The target was a NIPSNAP family containing protein from Pseudomonas.

Target sequence: MITCHVKYIVDPFQLPAFEAYSRQWIGLVTRMGGQHHGYFLPAEGANNIAYCLFSFPSLAAYEQYRRQAETDPECIAAVATATEQRFILSYERSFLKPLLG

Starting antibody Fv, with heavy (HC) and light (LC) chains each numbered sequentially: VH: DVQLQESGPGLVKPSQSLSLTCSVTGYSISSGYVWSWIRQFPGNKLEWMGYISPRGRTNFNPSLKSRFSITRDTSKNQFFLKLNSVTTEDTATYYCTREELFNIAFAFWGQGTSVTVSS VL: DIQLTQTTSSLSASLGDRVTISCRASQDINGVVNWYQQKPDGTVKLLIYYASNLHSGVPSRFTASGSGRDYSLAISNLEQEDIATYFCQQYGRRSFTFGGGTKLEIK

Here is the predicted structure of the unmutated complex.
Amino acid sequence: MITCHVKYIVDPFQLPAFEAYSRQWIGLVTRMGGQHHGYFLPAEGANNIAYCLFSFPSLAAYEQYRRQAETDPECIAAVATATEQRFILSYERSFLKPLLG
Amino acid sequence: DVQLQESGPGLVKPSQSLSLTCSVTGYSISSGYVWSWIRQFPGNKLEWMGYISPRGRTNFNPSLKSRFSITRDTSKNQFFLKLNSVTTEDTATYYCTREELFNIAFAFWGQGTSVTVSS
Amino acid sequence: DIQLTQTTSSLSASLGDRVTISCRASQDINGVVNWYQQKPDGTVKLLIYYASNLHSGVPSRFTASGSGRDYSLAISNLEQEDIATYFCQQYGRRSFTFGGGTKLEIK
């Protein structure tokens, strides 16, 4: 089991657009074999930082998901919209070993 | 793996139009990335000129918008700069670039092409 | 427009030294700063994105920090290949702007 952690720097004036993008990706990751643990949006404190976490059985499974997403019409459209609207300013991806309960 | 290369005339006369080509190999210009033109003036000052998106939408530096356009030919995997009514102040080295996905930063640069505007 | 000022236009240092290059914005930019290296032959590479994140393939002797209006790039254990001009750049809601550059020479 491997967990992908993503830290997003978002445009605080486009949070509704980032939220719509996030809801879409919860479904897309799940459809492609991942377990999504959710997005965590700005609430108090900084208004421009968001996180998400999702897991796959292995890095090999994650790589298969990445390749599938590159040709999936819904994934392509979601990425193009985000790229053109520029509500994601930066992101950093990390792969973590989960330690649960 | 992705490579960008600028080409075009090195000398243009004032009041004419400057046209440059960016040839891209190793990746399709219509896939998920943003492609830009950036120029560097004598004295090292860098200026972003504009970009074209994966679906062909353009955005330009406001200081250039009436003189400047970006187009593309996806079948040749090329995008183009056109700058009208040039003056000596447009003398610069011109670079084409690609951003990283979701990191708004110019991660890949061509070698640059020098353009002189002179009578 | 947001102006970026690199007050030091050139630096001279020895191999093995540590240097710091400063970049000041005309207003708060909340860490939306990148750093680039331009070699003498004109080739440009991204070093740092979003204030402090190291771009893939960049040696760990490059570090960067800052907040608000003030940002810096540090290079430790200087090597011959570090001879270059270094630019900061911000991404704003309207357009991109660059600092004027800091040329690094090694004796």

All structures and binding outcomes here were predicted by computation, and none was measured.

The first trial combined HC G32P with LC Y50K. HC Gly32 grazed target Val79 and Thr83, while LC Tyr50 packed against target Ile9 and Ser90. The pair was predicted to destabilize the complex severely, leaving no reliable pose. Proline may have strained the loop, or lysine may have replaced the ring poorly.

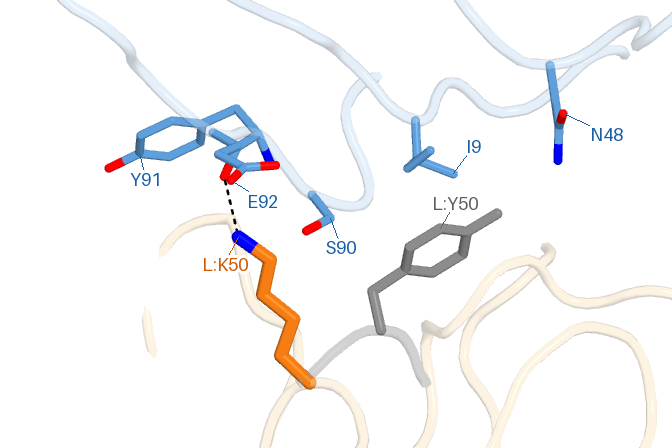
LC Y50K near target Ile9 and Ser90, with the old side chain gray, the new one orange and target residues blue. Throughout, dashed lines are the polar contacts of just the one model drawn; the text follows the consensus of the predictions, so the two can differ.

Trial 2 paired HC Y51H and P54L. Tyr51 packed against and hydrogen-bonded to target Arg86, and Pro54 rested on target Thr83. Again the prediction was strong destabilization, with no dependable pose. Histidine's shorter reach or leucine's bulk could have been responsible.

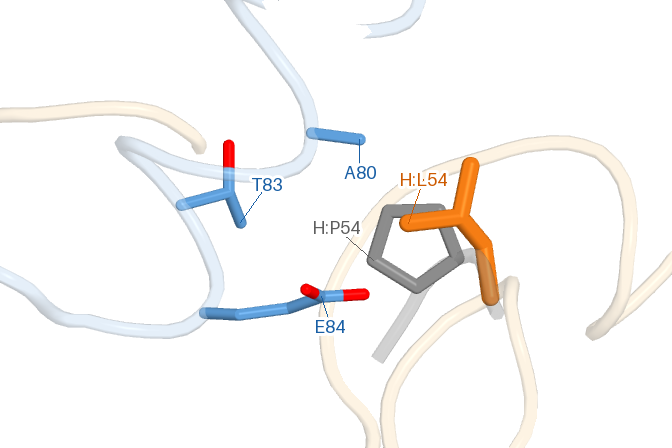
HC P54L beside target Ala80, Thr83 and Glu84.

Trial 3 made one mutation, HC R57K, where arginine formed a salt bridge with target Glu84. Predicted stability was essentially unchanged. Lysine only brushed Glu84, and LC Arg93 slipped off target Phe13, so the bridge seemed dispensable. The starting design remained the parent.

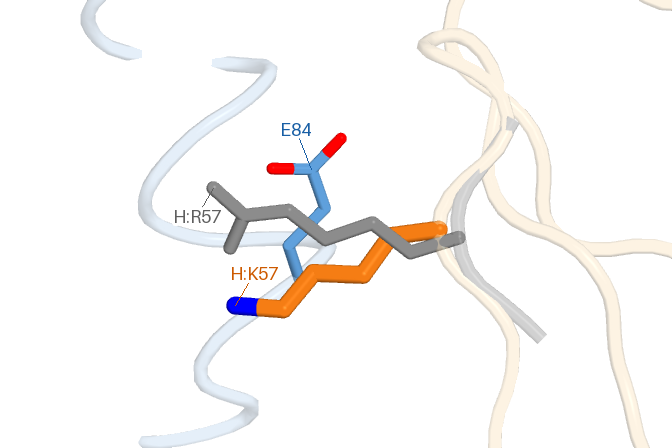
HC R57K with target Glu84.

Trial 4 brought HC G32V and R55Y. Gly32 had little contact, whereas Arg55 packed on target Ala80 and Glu84, hydrogen-bonded to Thr81, and held Glu84 by a salt bridge and a backbone hydrogen bond. Together they were predicted to stabilize the complex, and this became the parent. HC Val32 packed against target Ile76, Val79 and Ala80, and its backbone bonded to Thr83. HC Tyr55 gave up the bridge but kept the hydrogen bonds and added packing on Thr81. Covering more of this helix's nonpolar face probably helped, though neither mutation was tested alone.

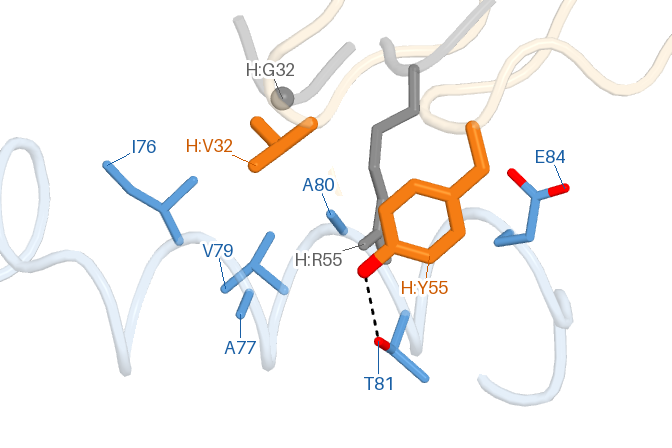
HC G32V and R55Y along target Ile76, Val79, Ala80, Thr81 and Glu84.

In trial 5, LC V32L changed a valine with no consistent target contact. The complex was predicted to gain stability, and the mutation was kept. Leucine reached the target's strand residue Leu89, its extra carbon apparently closing a hydrophobic gap.

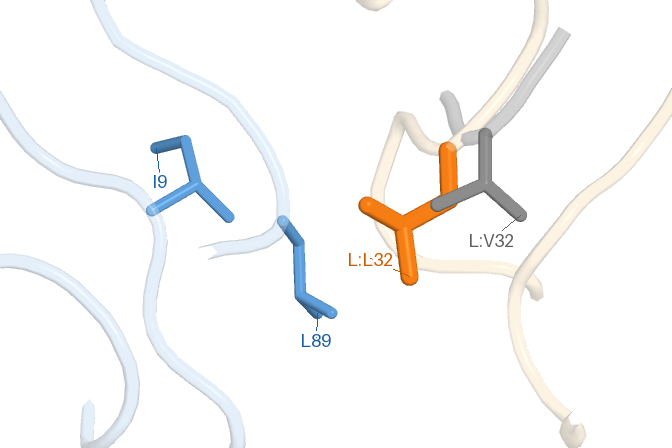
LC V32L near target Ile9 and Leu89.

Trial 6 revisited HC R57K, at the bridge to target Glu84, alongside HC N103R. Asn103 hydrogen-bonded to target Ser90 and the backbone of Tyr91. These mutations were predicted to stabilize the complex, and both were carried forward. HC Arg103 kept the backbone bond, packed on target Tyr91 and formed a salt bridge with Glu92, which LC Tyr49 now also contacted. HC Phe102 lost one backbone bond, and Lys57 again only skimmed the target. Since R57K alone had been neutral earlier, the long, positive Arg103 was the likelier contributor.

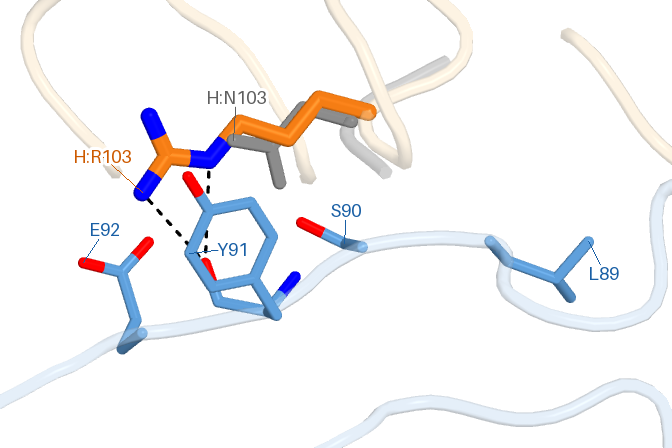
HC N103R beside target Ser90, Tyr91 and Glu92.

Trial 7 tested HC E99Q with LC Y49T. HC Glu99 formed a salt bridge with target Arg86, and the framework residue LC Tyr49 packed against and hydrogen-bonded to target Glu92. A large predicted destabilization followed, without a credible pose. Glutamine lacks the charge and threonine the reach, and either loss might have mattered.

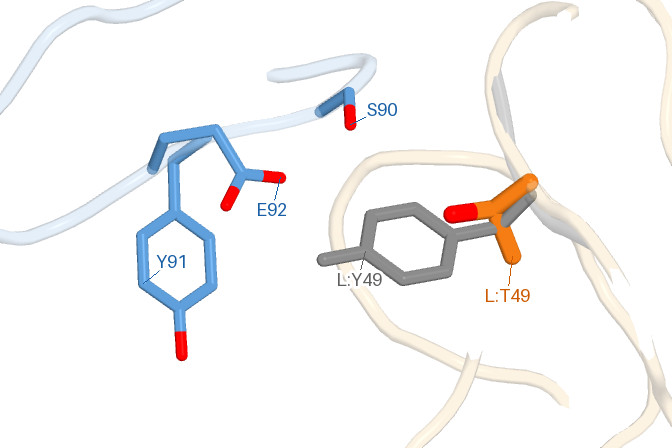
LC Y49T, overlaid on the parent's pose, near target Tyr91 and Glu92.

HC S53Y and F102I came in trial 8. Ser53 hydrogen-bonded to target Glu84. Phe102 nestled among target Tyr21, Val79, Ala82, Ile88 and Tyr91, pairing its backbone with Ser90. The variant was predicted to destabilize the complex sharply and could not be placed reliably. Isoleucine may have underfilled the pocket between helix and strand, or tyrosine may have crowded serine's site.

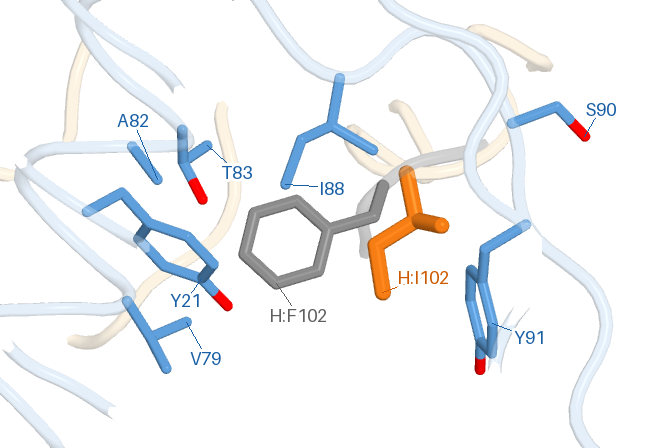
HC F102I, overlaid on the parent's pose, among target Tyr21, Val79, Ala82, Ile88 and Tyr91.

Trial 9, LC R93S, replaced an arginine that bridged to target Asp11 and lay against Phe13. It made little difference to predicted stability and was not kept. Serine made no lasting contact, and LC Arg94 came near the like-charged target Arg86. The contacts with this target loop apparently contributed little.

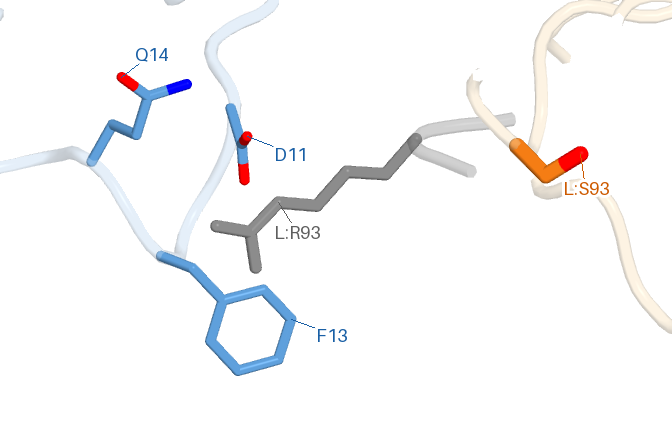
LC R93S near target Asp11 and Phe13.

Trial 10 introduced HC I104E and LC L32R. Both original residues packed against target Leu89, and HC Ile104 also paired backbones with it and touched target Arg86. The modelled complex was heavily destabilized, with no trustworthy pose. Placing charges against a leucine was plausibly costly, though their separate effects were unresolved.

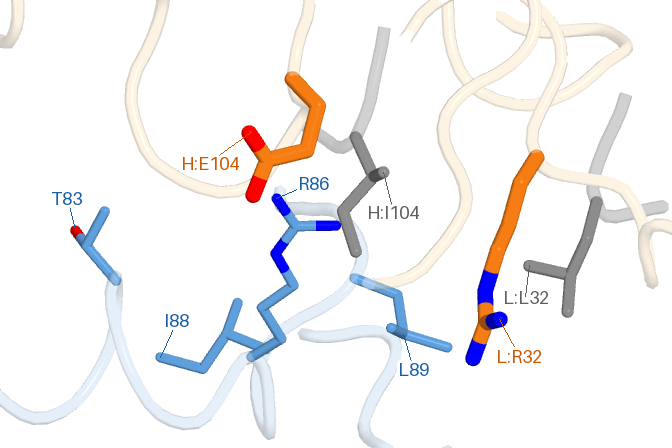
HC I104E and LC L32R around target Arg86 and Leu89.

Trial 11 made HC P54A and Y55S. Pro54 sat on target Ala80 and Thr83, and Tyr55 engaged Ala80, Thr81 and Glu84. Predicted stability held about level, so the parent stayed. Alanine lost contact, but HC Ser55 hydrogen-bonded to target Glu84 and HC Lys57 bridged to it, while hydrogen bonds shifted elsewhere. These polar contacts may have compensated, and the tyrosine ring appeared nonessential.

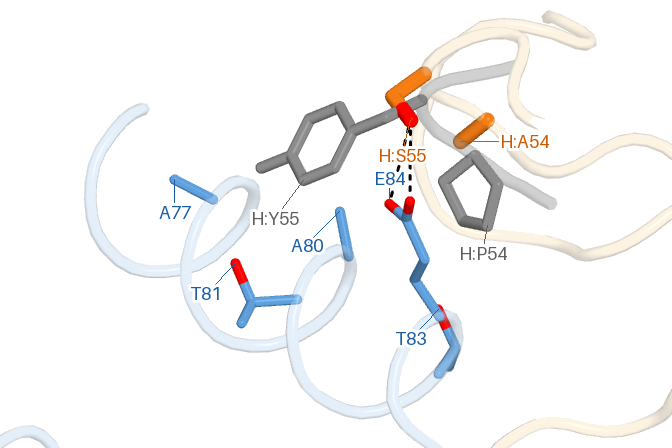
HC P54A and Y55S beside target Ala80, Thr81, Thr83 and Glu84.

For trial 12, the mutations were LC Y50D and F96M. Tyr50 packed on target Ile9 and Ser90, while Phe96 just reached Arg86. The pair was predicted to neither stabilize nor destabilize the complex appreciably, and was dropped. LC Asp50 and LC Tyr91 hydrogen-bonded to target Ser90, methionine made no steady contact, and HC Arg103 lost its salt bridge. New hydrogen bonds perhaps offset the losses.

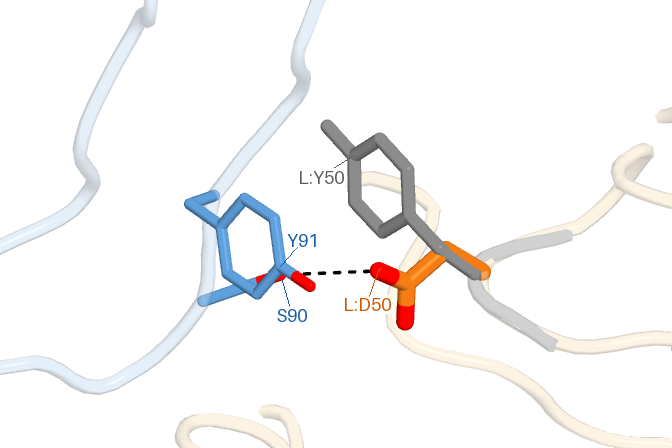
LC Y50D near target Ser90 and Tyr91, with the parent overlaid on the new pose.

Trial 13 combined HC E99Q, at the bridge to target Arg86, with LC L32R, at the contact with target Leu89. Predicted stability fell steeply, and no convincing pose emerged. Each mutation had now appeared in two destabilized pairs, which cast suspicion on both without isolating either.

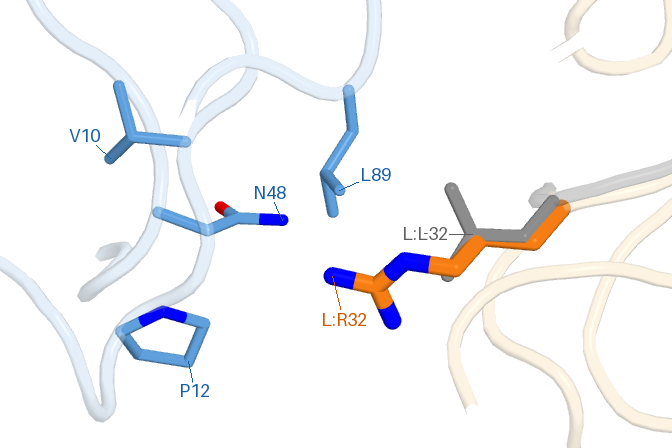
LC L32R, overlaid on the parent's pose, near target Asn48 and Leu89.

In trial 14, HC V34A accompanied LC F96R. HC Val34 packed against target Arg86, which LC Phe96 touched lightly. These were predicted to destabilize the complex greatly, leaving its pose uncertain. Alanine may have opened a gap, or the new arginine may have repelled Arg86.

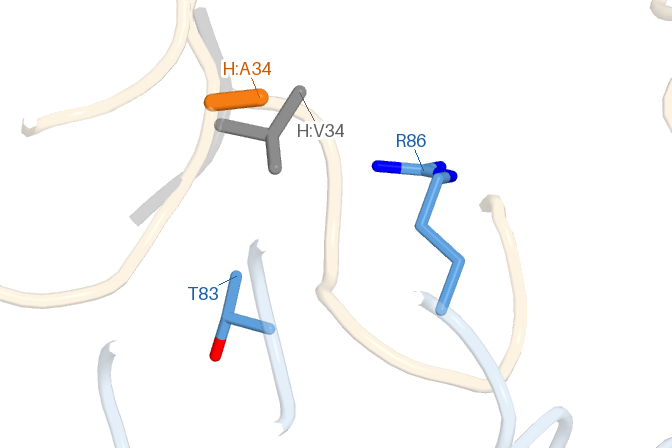
HC V34A, overlaid on the parent's pose, near target Thr83 and Arg86.

Trial 15 tried HC V32F and L101P. Val32 lay on target Ile76, Val79 and Ala80, and Leu101 on Val79. The prediction was a clear destabilization, though a pose survived. HC Phe32 kept Ile76 and Val79 but shifted toward target Ala69, Glu70 and Cys75, losing Ala80 and the backbone bond to Thr83. HC Pro101 only grazed target Tyr91. The ring may have displaced the binder along the helix, or proline may have distorted its loop.

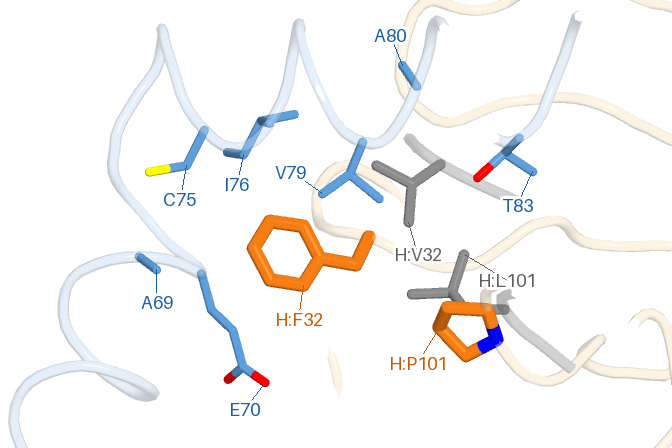
HC V32F and L101P near target Ala69, Glu70, Cys75, Ile76 and Val79.

Trial 16 put HC E99K with LC Y49I, altering the partners of target Arg86 and Glu92, respectively. A major loss of stability was predicted, with no reliable pose. Lysine would face a like charge, and isoleucine's side chain cannot hydrogen-bond, so either was a plausible cause.

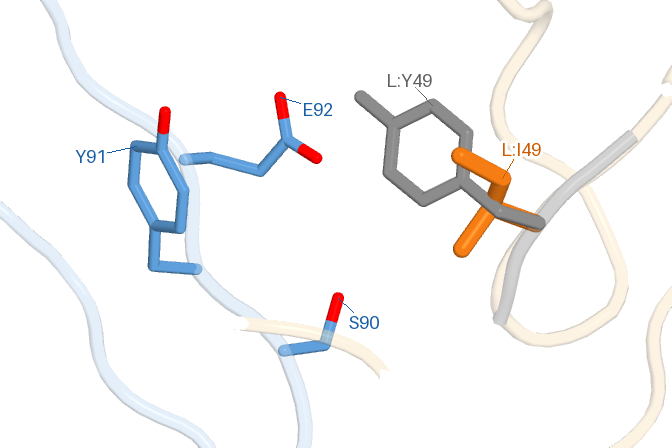
LC Y49I, overlaid on the parent's pose, near target Tyr91 and Glu92.

Trial 17 examined HC R103Y and LC N30S. HC Arg103 engaged target Tyr91 and Glu92, while LC Asn30 skimmed target Asn48. The pair was predicted to destabilize the complex markedly. HC Tyr103 packed on target Ser90 and Tyr91, but the salt bridge vanished, LC Tyr49 left Glu92, and LC Ser30 made no steady contact. Releasing Glu92 was a possible cause, although trial 12 had tolerated losing the bridge.

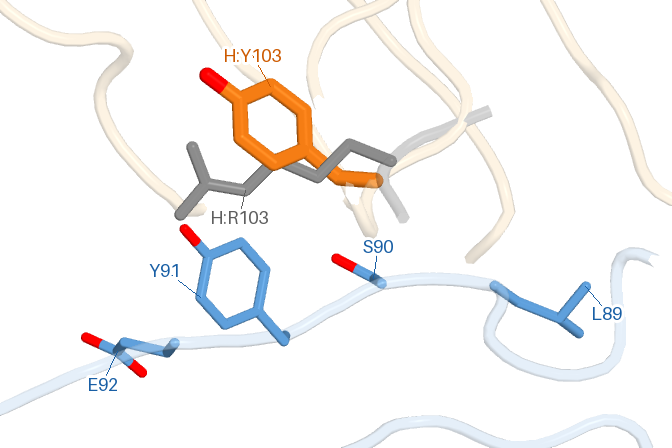
HC R103Y beside target Ser90, Tyr91 and Glu92.

Trial 18, LC R93Y, returned to the arginine contacting target Asp11 and Phe13. Predicted stability scarcely moved, and the parent was retained. Like serine, tyrosine found no steady partner, again suggesting a permissive position.

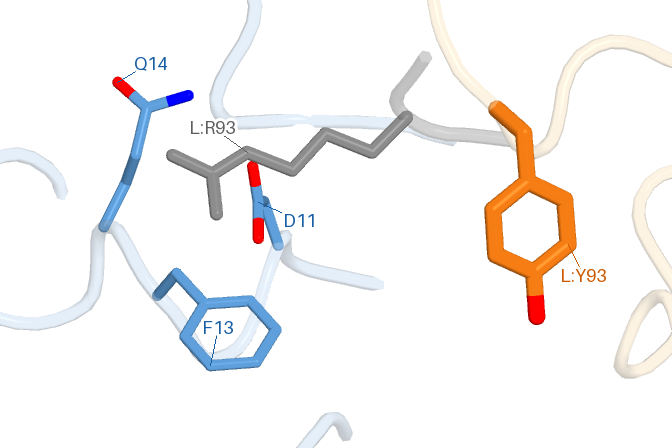
LC R93Y near target Asp11 and Phe13.

The best design was therefore that of trial 6, carrying HC G32V, R55Y, R57K and N103R with LC V32L. Its complex was predicted to be far more stable than the starting one, with a confidently modelled interface.

Final sequence: VH: DVQLQESGPGLVKPSQSLSLTCSVTGYSISSVYVWSWIRQFPGNKLEWMGYISPYGKTNFNPSLKSRFSITRDTSKNQFFLKLNSVTTEDTATYYCTREELFRIAFAFWGQGTSVTVSS VL: DIQLTQTTSSLSASLGDRVTISCRASQDINGLVNWYQQKPDGTVKLLIYYASNLHSGVPSRFTASGSGRDYSLAISNLEQEDIATYFCQQYGRRSFTFGGGTKLEIK

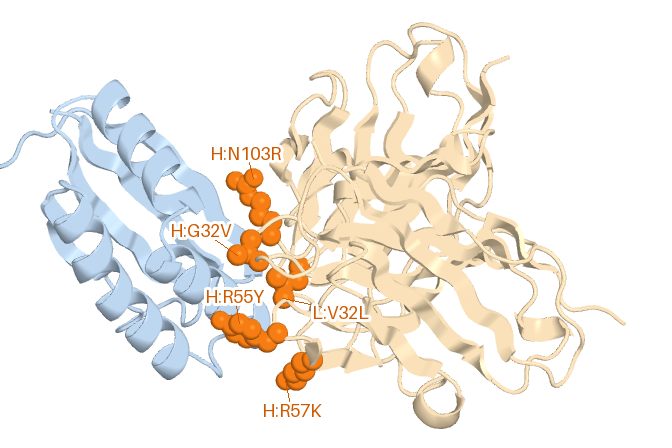
The final complex, with the target pale blue, the binder pale orange and mutated side chains as orange spheres.

Overall, the predictions favored a binder gripping both the target's helix and its neighboring strand. That meant a compact hydrophobic residue at HC 32 against target Ile76, Val79 and Ala80, an aromatic at HC 102 between helix and strand, and aliphatic residues at HC 104 and LC 32 over target Leu89. They also favored an acid at HC 99 facing target Arg86, and arginine at HC 103 with tyrosine at LC 49 around target Glu92. HC 55, HC 57 and LC 93 tolerated change. The changes to avoid, inferred from paired mutations, were charges against Leu89, lost acidity or added positive charge near Arg86, and bulky residues or new prolines along the helix.